Interviewer: The target is the chloroplast ATP synthase epsilon chain from Streptophyta: MTLNLRVLSPNRVIWDSEVQEIIISTNSGQMGVLPNHVSLVTAVDIGVMKIRLNGKWSTMALMGGFAKIDKDRITILVNNAERDVDIDLQKAQETFRRAKACLVQAEGKRQVIEADVALKRARTLLEAINASPSDSN

The starting nanobody, numbered sequentially along its chain, is: QLQLVESGGGLVQPGGSLRLSCEASGFTVSEADMGWYRQAPGKQRELVAFISWDGDTIYADSVKGRFTISRDNAKNTVYLQMNSLRPEDTAIYYCAAFREVRVRDQDYWGKGTPVTVSS

The predicted pose of the binder on its target:
């Protein structure tokens, strides 16, 4: 038995295949999805999705969205997403450093919230490839 | 061939209402997952509302209780009813379609309709 997984953004199909299992982050925590899951619609948090295919796990950084789960069909609509194989470590660490600097410079509630979200997105990219943020001097 | 045309945007005072329309051609809205995105100045585009082909809906927390997505199959149109509008709802609103049938890397969204909420 397999799941039919589609991961869609406004301008492209990021993933469209049968998979064995996924693990996604929702507002209520991590959720594993196997074939024949109960139907639900949920918000998907900024975080790493794990995908099991051909006995192997891979990862995708999701930048928030919605998921529709219906038996063996899963459609995930994201604001953006990056597959682990598409993430460049150097670029991801630079994105993290810039997001951290923006948080340090942020003034007022709006800028702090925006900088926190940017930092969460940058951290998620690093997590998707099992990298640590570079803080060293 | 596939086309989405948004309309209904404009200038409105805080607390006001607008109804956005998204008319589709080249496919049937009742057979697609449909959504509204918005992009405020200087921000990334974000999902606002979603309606699945079988009628399930979900909303971003920032609009929950104020916005309603719906569709009219006879007019092949998806709507976004926006009530209790706030200045932070100011953005360009884009309609998007996510079809079951494979259509390669073609954009399924329109040019957007601007909404400005200011006193």
């Amino acid at each position: 038995m397999t799941l039919n997984l589609r991961v869609l953004s406004p301008n492209r199909v990021i993933w469209d295949s049968e998979v064995q299992e996924i693990i996604i982050s929702t507002n209520s925590g991590q959720m594993g999805v196997l074939p024949n899951h109960v139907s639900l619609v949920t918000a998907v948090d900024i975080g790493v999705m794990k995908i099991r295919l051909n006995g192997k796990w891979s990862t995708m950084a999701l930048m928030g969205g919605f998921a529709k789960i219906d038996k063996d069909r899963i459609t995930i609509l994201v604001n953006n997403a990056e597959r682990d194989v598409d993430i460049d470590l150097q670029k991801a660490q630079e994105t993290f450093r810039r997001a951290k600097a923006c948080l340090v410079q942020a003034e007022g509630k709006r800028q702090v919230i925006e900088a926190d979200v940017a930092l969460k997105r940058a951290r998620t990219l690093l997590e998707a490839i099992n990298a640590s943020p570079s803080d060293s001097n | 061939q596939l086309q989405l045309v948004e309309s209904g945007g404009g200038l409105v005072q805080p607390g006001g209402s607008l109804r956005l329309s998204c008319e589709a051609s080249g496919f049937t809205v009742s057979e697609a997952d449909m959504g509204w995105y918005r992009q405020a100045p200087g921000k990334q585009r974000e999902l606002v509302a979603f309606i699945s082909w079988d009628g399930d809906t979900i909303y971003a927390d920032s609009v929950k209780g104020r916005f309603t997505i719906s569709r009219d199959n006879a007019k092949n149109t998806v709507y976004l009813q926006m009530n209790s509008l706030r200045p932070e709802d100011t953005a360009i609103y884009y309609c998007a379609a996510f079809r079951e049938v494979r259509v390669r890397d073609q954009d399924y969204w329109g040019k957007g309709t601007p909404v400005t909420v200011s006193s």

Designer: Every structure and binding outcome here is a computed prediction, not a measurement.

Interviewer: The first mutant changes the binder's aspartate 33 to isoleucine in CDR1 and aspartate 54 to serine in CDR2. What happens?

Designer: Asp33 has no steady target contact, while Asp54 forms a salt bridge with the target's Lys68. Predicted affinity falls, so the starting design remains the parent, the best design so far. The mutant has no reliable pose. Losing the salt bridge may matter, but the two substitutions cannot be separated.

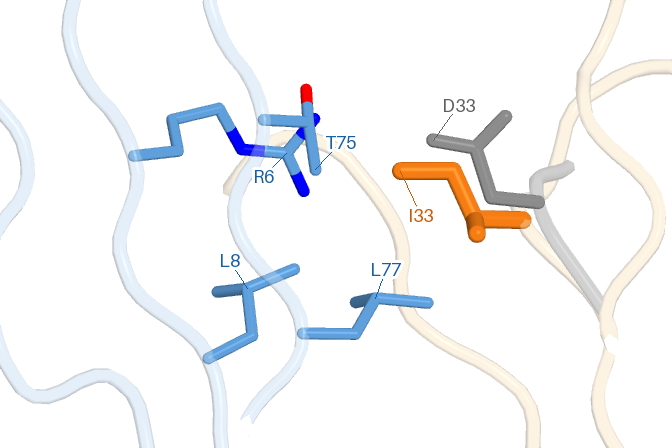
Aspartate 33 (gray) to isoleucine (orange), laid onto the parent's pose, with target Arg6, Leu8, Thr75 and Leu77 in blue. Throughout, dashed lines are the polar contacts of just the one model drawn; the discussion ignores those that don't recur across predictions.

Interviewer: What about serine 52 to phenylalanine, in CDR2?

Designer: Ser52 only grazes the target's Lys68. Predicted affinity rises sharply, and this mutant becomes the parent. Phe52 lies against target Lys68, Thr75 and Leu77, probably covering a strand surface that serine is too small to reach.

The pose also shifts. Binder Asp33 gains a salt bridge with target Arg6, and binder Asp56 settles against Lys68. Meanwhile, the binder's Leu47 and Phe50 leave target Phe66, and its Ile58 leaves target Thr42.

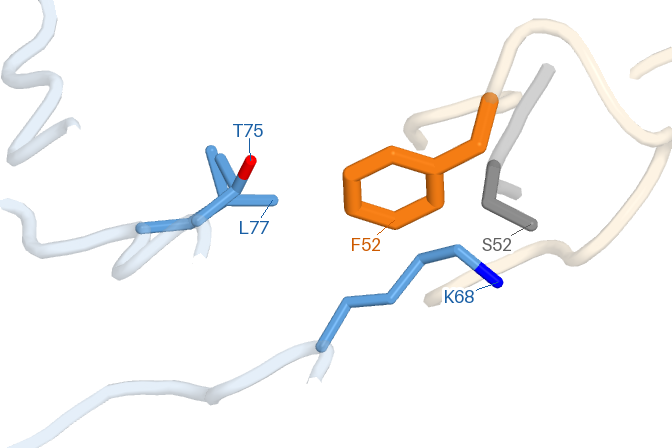
Serine 52 to phenylalanine, with target Lys68, Thr75 and Leu77.

Interviewer: And phenylalanine 52 to tyrosine?

Designer: That adds a hydroxyl to the ring resting on target Lys68, Thr75 and Leu77. Predicted affinity falls steeply, so Phe52 stays. No dependable pose emerges, but the hydroxyl may lack room, or be buried without a hydrogen-bond partner.

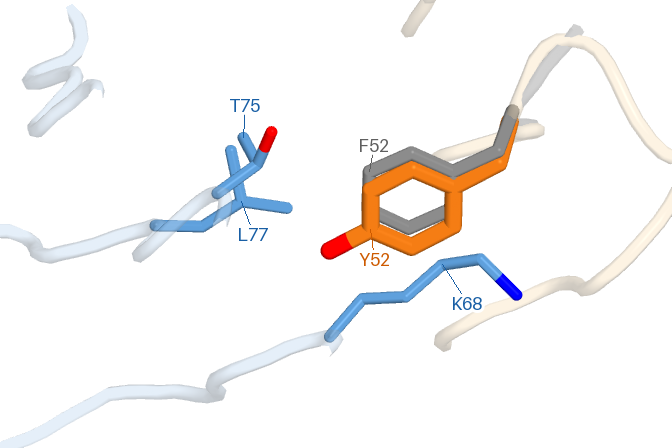
Phenylalanine 52 to tyrosine, beside target Lys68, Thr75 and Leu77.

Interviewer: Next come aspartate 56 to tryptophan and isoleucine 58 to tryptophan, both in CDR2.

Designer: Asp56 touches the target's Lys68 and pairs with its charge, while Ile58 rests on target Val41 and Phe66. There is a large fall in predicted affinity, and the parent stands. The mutant cannot be placed with confidence. Crowding by two bulky rings and loss of the salt bridge are both plausible causes.

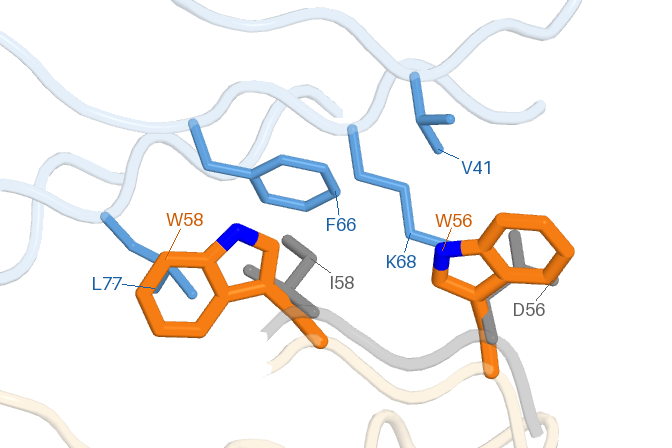
Aspartate 56 and isoleucine 58 each to tryptophan, with target Val41, Phe66, Lys68 and Leu77.

Interviewer: How does aspartate 54 to proline fare?

Designer: Asp54 bridges to target Lys68, though it also sits near the like-charged target Asp70. Predicted affinity falls a long way, and aspartate is kept. Pro54 makes no lasting contact, and the pose shifts, bringing binder Leu47 onto target Phe66 and binder Phe98 onto target Leu77. The missing charge pair is a likely cost, although proline may also distort the loop.

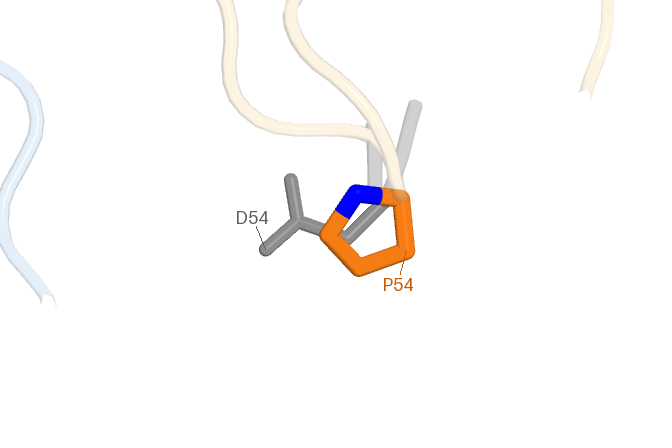
Aspartate 54 to proline, with the parent laid onto the mutant's pose.

Interviewer: What of tryptophan 53 to serine in CDR2, together with valine 103 to glycine in CDR3?

Designer: Trp53 brushes the target's Asp70 and Arg73, and Val103 has no stable contact. Predicted affinity rises, so both substitutions carry forward. Ser53 has no steady partner, and Gly103 just reaches target Asp16.

Elsewhere, binder Asp105 gains packing and a salt bridge with target Arg6, plus a backbone hydrogen bond to Asp16. Binder Glu100 loses its packing and salt bridge with target Arg73. CDR3 seems to settle differently, but neither substitution can take the credit alone.

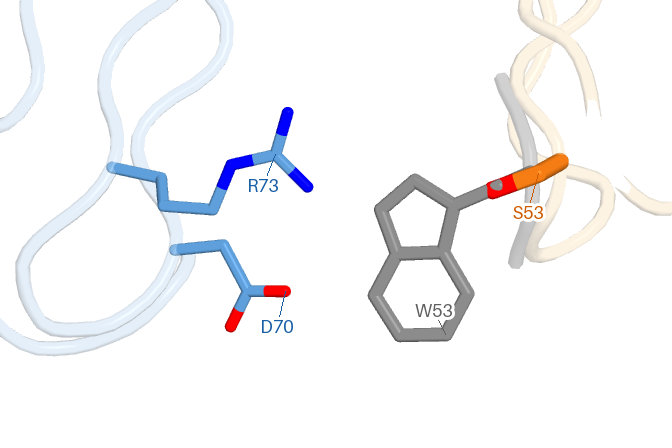
Tryptophan 53 to serine, with target Asp70 and Arg73.

Interviewer: Then aspartate 105 to valine, in CDR3?

Designer: Asp105 has those contacts with target Arg6 and Asp16, but its negative charge lies close to that of Asp16. With valine, predicted affinity rises, giving a new parent. Val105 nestles against both target residues and keeps the backbone hydrogen bond. Relief from repulsion, along with the added packing, apparently outweighs the lost salt bridge.

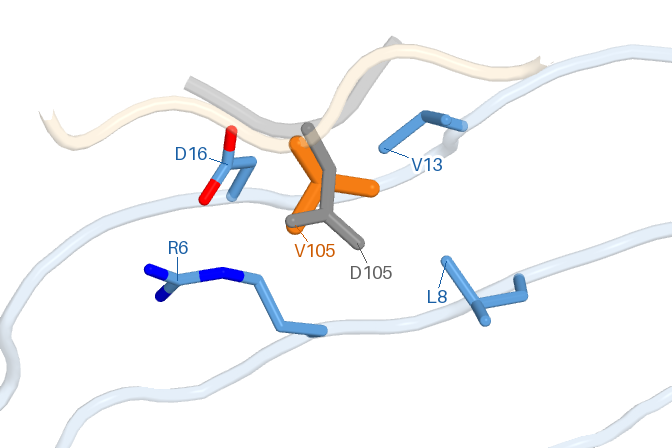
Aspartate 105 to valine, with target Arg6, Leu8, Val13 and Asp16.

Interviewer: What does valine 105 to arginine do?

Designer: It puts a positive charge where valine touches target Arg6 and Asp16. Predicted affinity falls, and Val105 stays. Arg105 contacts both and forms a salt bridge with Asp16, but it loses the backbone hydrogen bond and approaches the positive Arg6. Beside this oppositely charged pair, either charge probably attracts one neighbor only to repel the other.

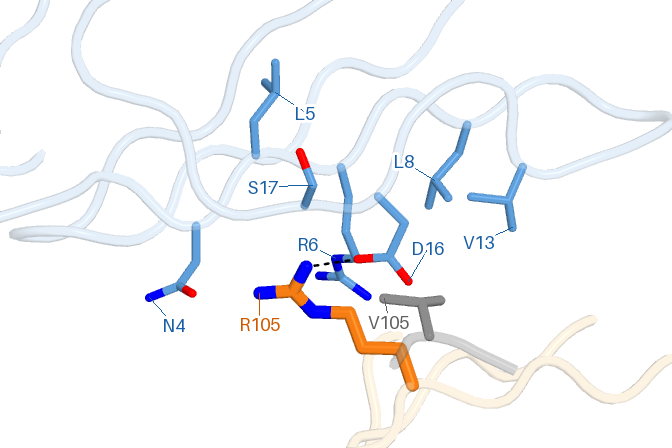
Valine 105 to arginine, among target residues including Arg6, Leu8, Val13 and Asp16.

Interviewer: And phenylalanine 98 to tyrosine, also in CDR3?

Designer: Phe98 leans on the target's Leu8. Predicted affinity is essentially unchanged, so the parent is retained. Tyr98 makes the same contact, suggesting that this site accommodates a hydroxyl in a way position 52 does not.

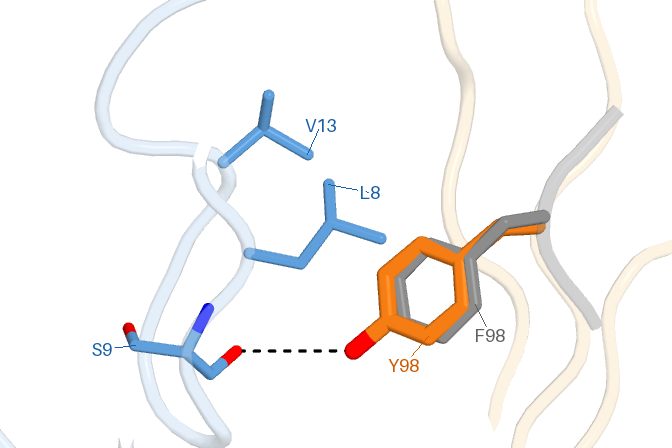
Phenylalanine 98 to tyrosine, with target Leu8, Ser9 and Val13.

Interviewer: Back in CDR2, what about phenylalanine 52 to glutamate with aspartate 54 to glutamate?

Designer: Phe52 covers target Lys68, Thr75 and Leu77, and Asp54 pairs with that lysine. Predicted affinity falls heavily, and neither substitution is kept. The binder adopts a different pose, with both glutamates bridging to target Lys109 and Glu52 touching target Ile113. A charge probably suits the ring's old patch poorly, though the longer side chain at 54 may contribute.

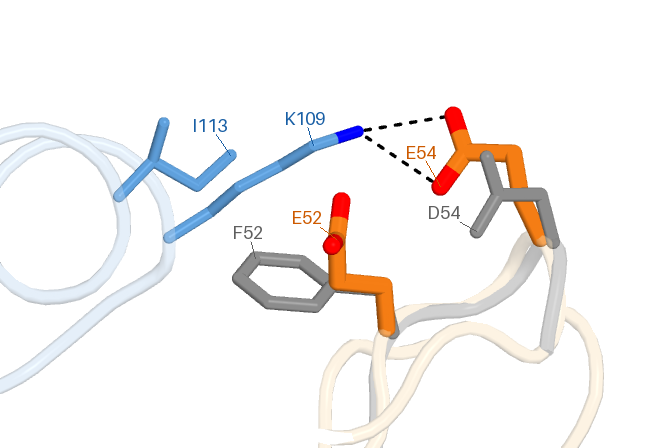
Phenylalanine 52 and aspartate 54 each to glutamate, with the parent laid onto the mutant's pose beside target Lys109 and Ile113.

Interviewer: How about arginine 104 to lysine, in CDR3?

Designer: Arg104 makes only glancing contact with target Asp16. Predicted affinity holds steady, and the parent stays. Lys104 touches Asp16 just as lightly, as might be expected when the charge is preserved at a peripheral position.

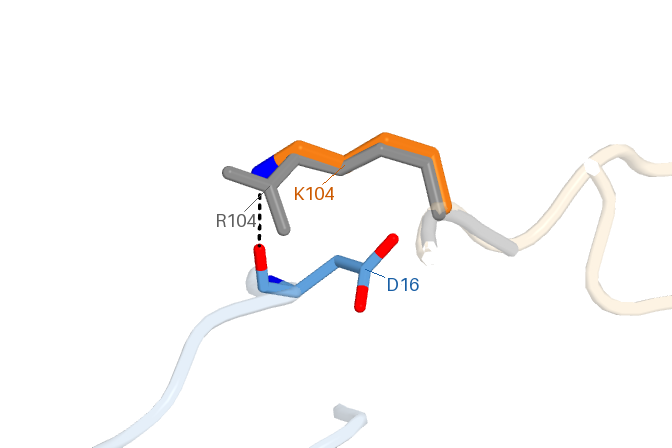
Arginine 104 to lysine, with target Asp16.

Interviewer: And tyrosine 59 to asparagine, in CDR2?

Designer: Tyr59 skims the target's Phe66. There is no real change in predicted affinity, so tyrosine remains. Asn59 has the same faint contact, which suggests the ring adds little to the interface.

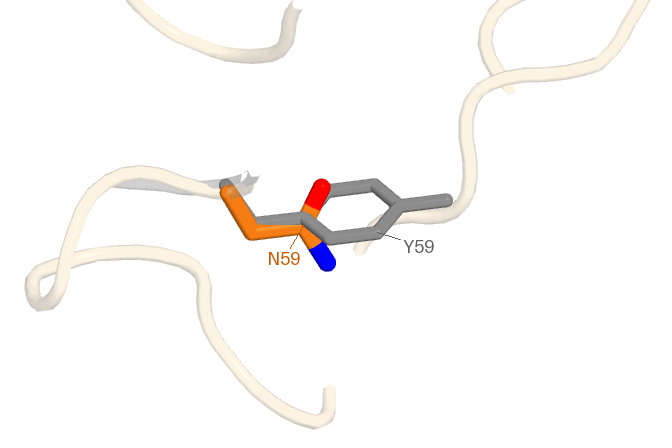
Tyrosine 59 to asparagine, in close-up.

Interviewer: Next door, what happens with isoleucine 58 to valine?

Designer: Ile58 sits against target Val41 and Phe66. Predicted affinity stays about level, and the parent keeps isoleucine. The shorter Val58 holds on to Phe66 but loses Val41, so that second contact appears dispensable.

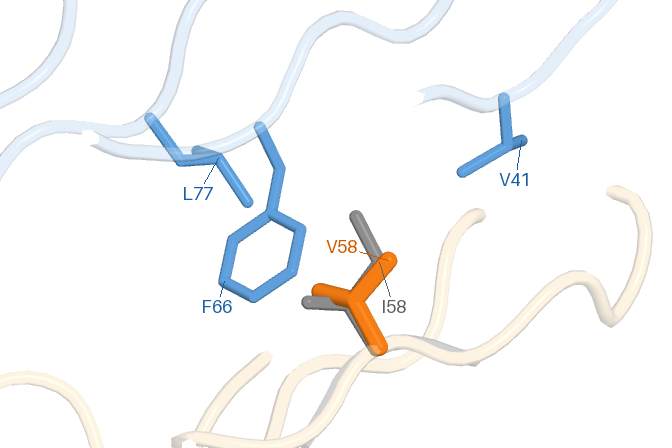
Isoleucine 58 to valine, with target Val41, Phe66 and Leu77.

Interviewer: Another mutant combines tyrosine 59 to tryptophan with aspartate 107 to glutamate.

Designer: Tyr59 scarcely meets target Phe66, while Asp107 in CDR3 rests on target Val13. Predicted affinity hardly moves, and neither carries forward. Trp59 still only grazes Phe66, and Glu107 lightly touches target Arg12 and Val13. Binder Ile58 trades target Val41 for Leu77. Both substituted positions look tolerant, although opposing effects could be cancelling.

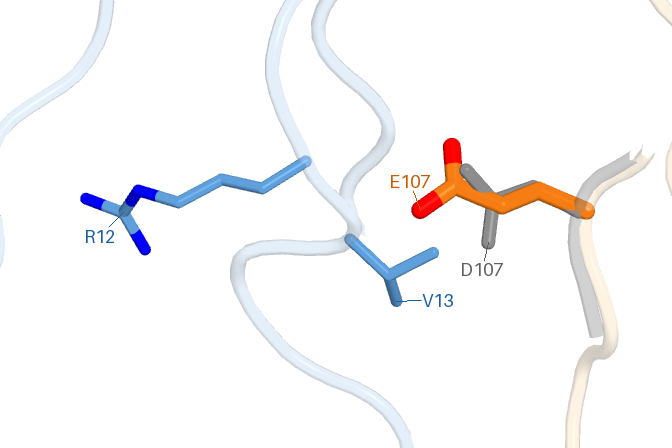
Aspartate 107 to glutamate, with target Arg12 and Val13.

Interviewer: What about valine 105 to threonine?

Designer: Val105 contacts target Arg6 and Asp16, with a backbone hydrogen bond to the latter. Predicted affinity is much the same, leaving valine in place. Thr105 keeps the Arg6 packing and the backbone bond, and adds a hydrogen bond to Asp16. That fits a preference for a compact, uncharged side chain, whether polar or not.

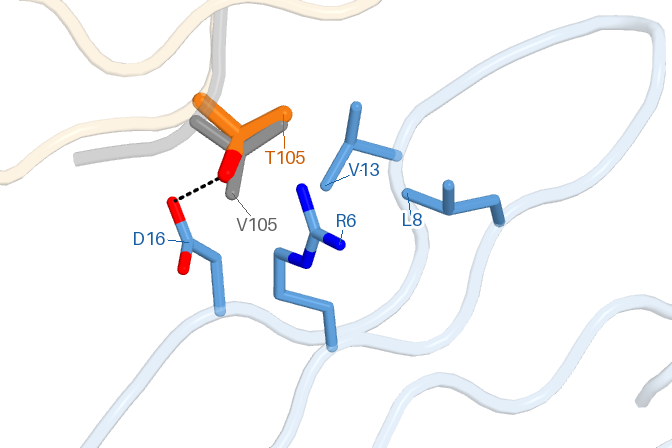
Valine 105 to threonine, with target Arg6, Leu8, Val13 and Asp16.

Interviewer: And isoleucine 58 to arginine, with glycine 103 to alanine?

Designer: Ile58 lies on target Val41 and Phe66, and Gly103 brushes target Arg6 and Asp16. Predicted affinity falls sharply, so the parent stands. Arg58 still touches both hydrophobic residues, while Ala103 has no steady contact. The contacts alone do not explain so large a fall. A charge on a nonpolar patch could be costly, or the loop may need glycine's flexibility.

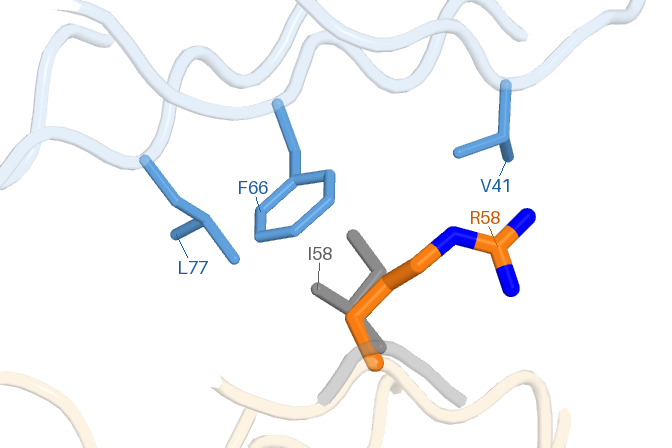
Isoleucine 58 to arginine, with target Val41, Phe66 and Leu77.

Interviewer: What does phenylalanine 52 to proline do?

Designer: It removes the aromatic ring from target Lys68, Thr75 and Leu77. Predicted affinity falls far below the parent's, and Phe52 is retained. Pro52 has no consistent contact, and the binder takes a different pose. The lost packing probably matters, and proline may also reshape CDR2.

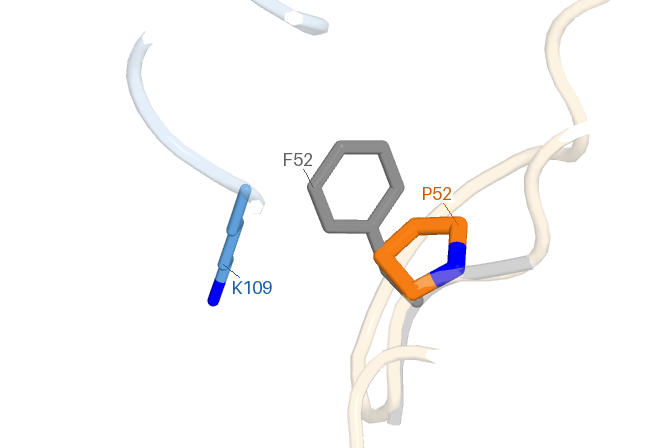
Phenylalanine 52 to proline, with the parent laid onto the mutant's pose near target Lys109.

Interviewer: Which design is best overall?

Designer: The one carrying serine 52 to phenylalanine, tryptophan 53 to serine, valine 103 to glycine and aspartate 105 to valine. Its predicted affinity is far above the starting design's, and its interface is modeled with confidence. Its sequence is: QLQLVESGGGLVQPGGSLRLSCEASGFTVSEADMGWYRQAPGKQRELVAFIFSDGDTIYADSVKGRFTISRDNAKNTVYLQMNSLRPEDTAIYYCAAFREVRGRVQDYWGKGTPVTVSS

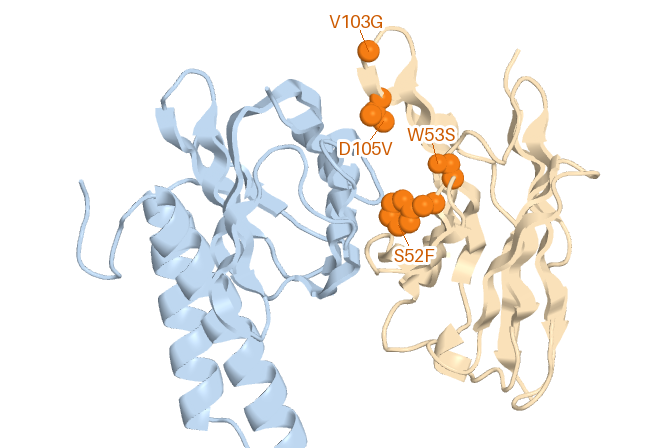
The final complex, with the target pale blue, the binder pale orange and the side chains that differ from the start as orange spheres.

Interviewer: So what does this target want from a binder?

Designer: In CDR2, the predictions favor phenylalanine at 52, against the target's Lys68, Thr75 and Leu77, with aspartates at 54 and 56 pairing with that lysine. Position 58 suits a modest hydrophobic side chain, isoleucine or valine, on target Phe66. In CDR3, they favor phenylalanine or tyrosine at 98 on target Leu8, and valine or threonine at 105, where the backbone bonds to target Asp16. Serine at 53 and glycine at 103 are favored as a pair.

Other modeled contacts support these, though no mutant probes them. The binder's framework residues Tyr37, Arg45 and Trp109 gather on target Pro10. Its Leu47 and Phe50 meet target Leu77, the Leu47 backbone bonds to target Asn79, and its Glu100 pairs with target Arg6.

Binder positions 59, 104 and 107 appear tolerant of the substitutions tried. The predictions argue against tyrosine or proline at 52, proline at 54, and either charge at 105. Glutamate at 52, tryptophan at 56, and tryptophan or arginine at 58 also look best avoided, though that evidence comes only from paired substitutions.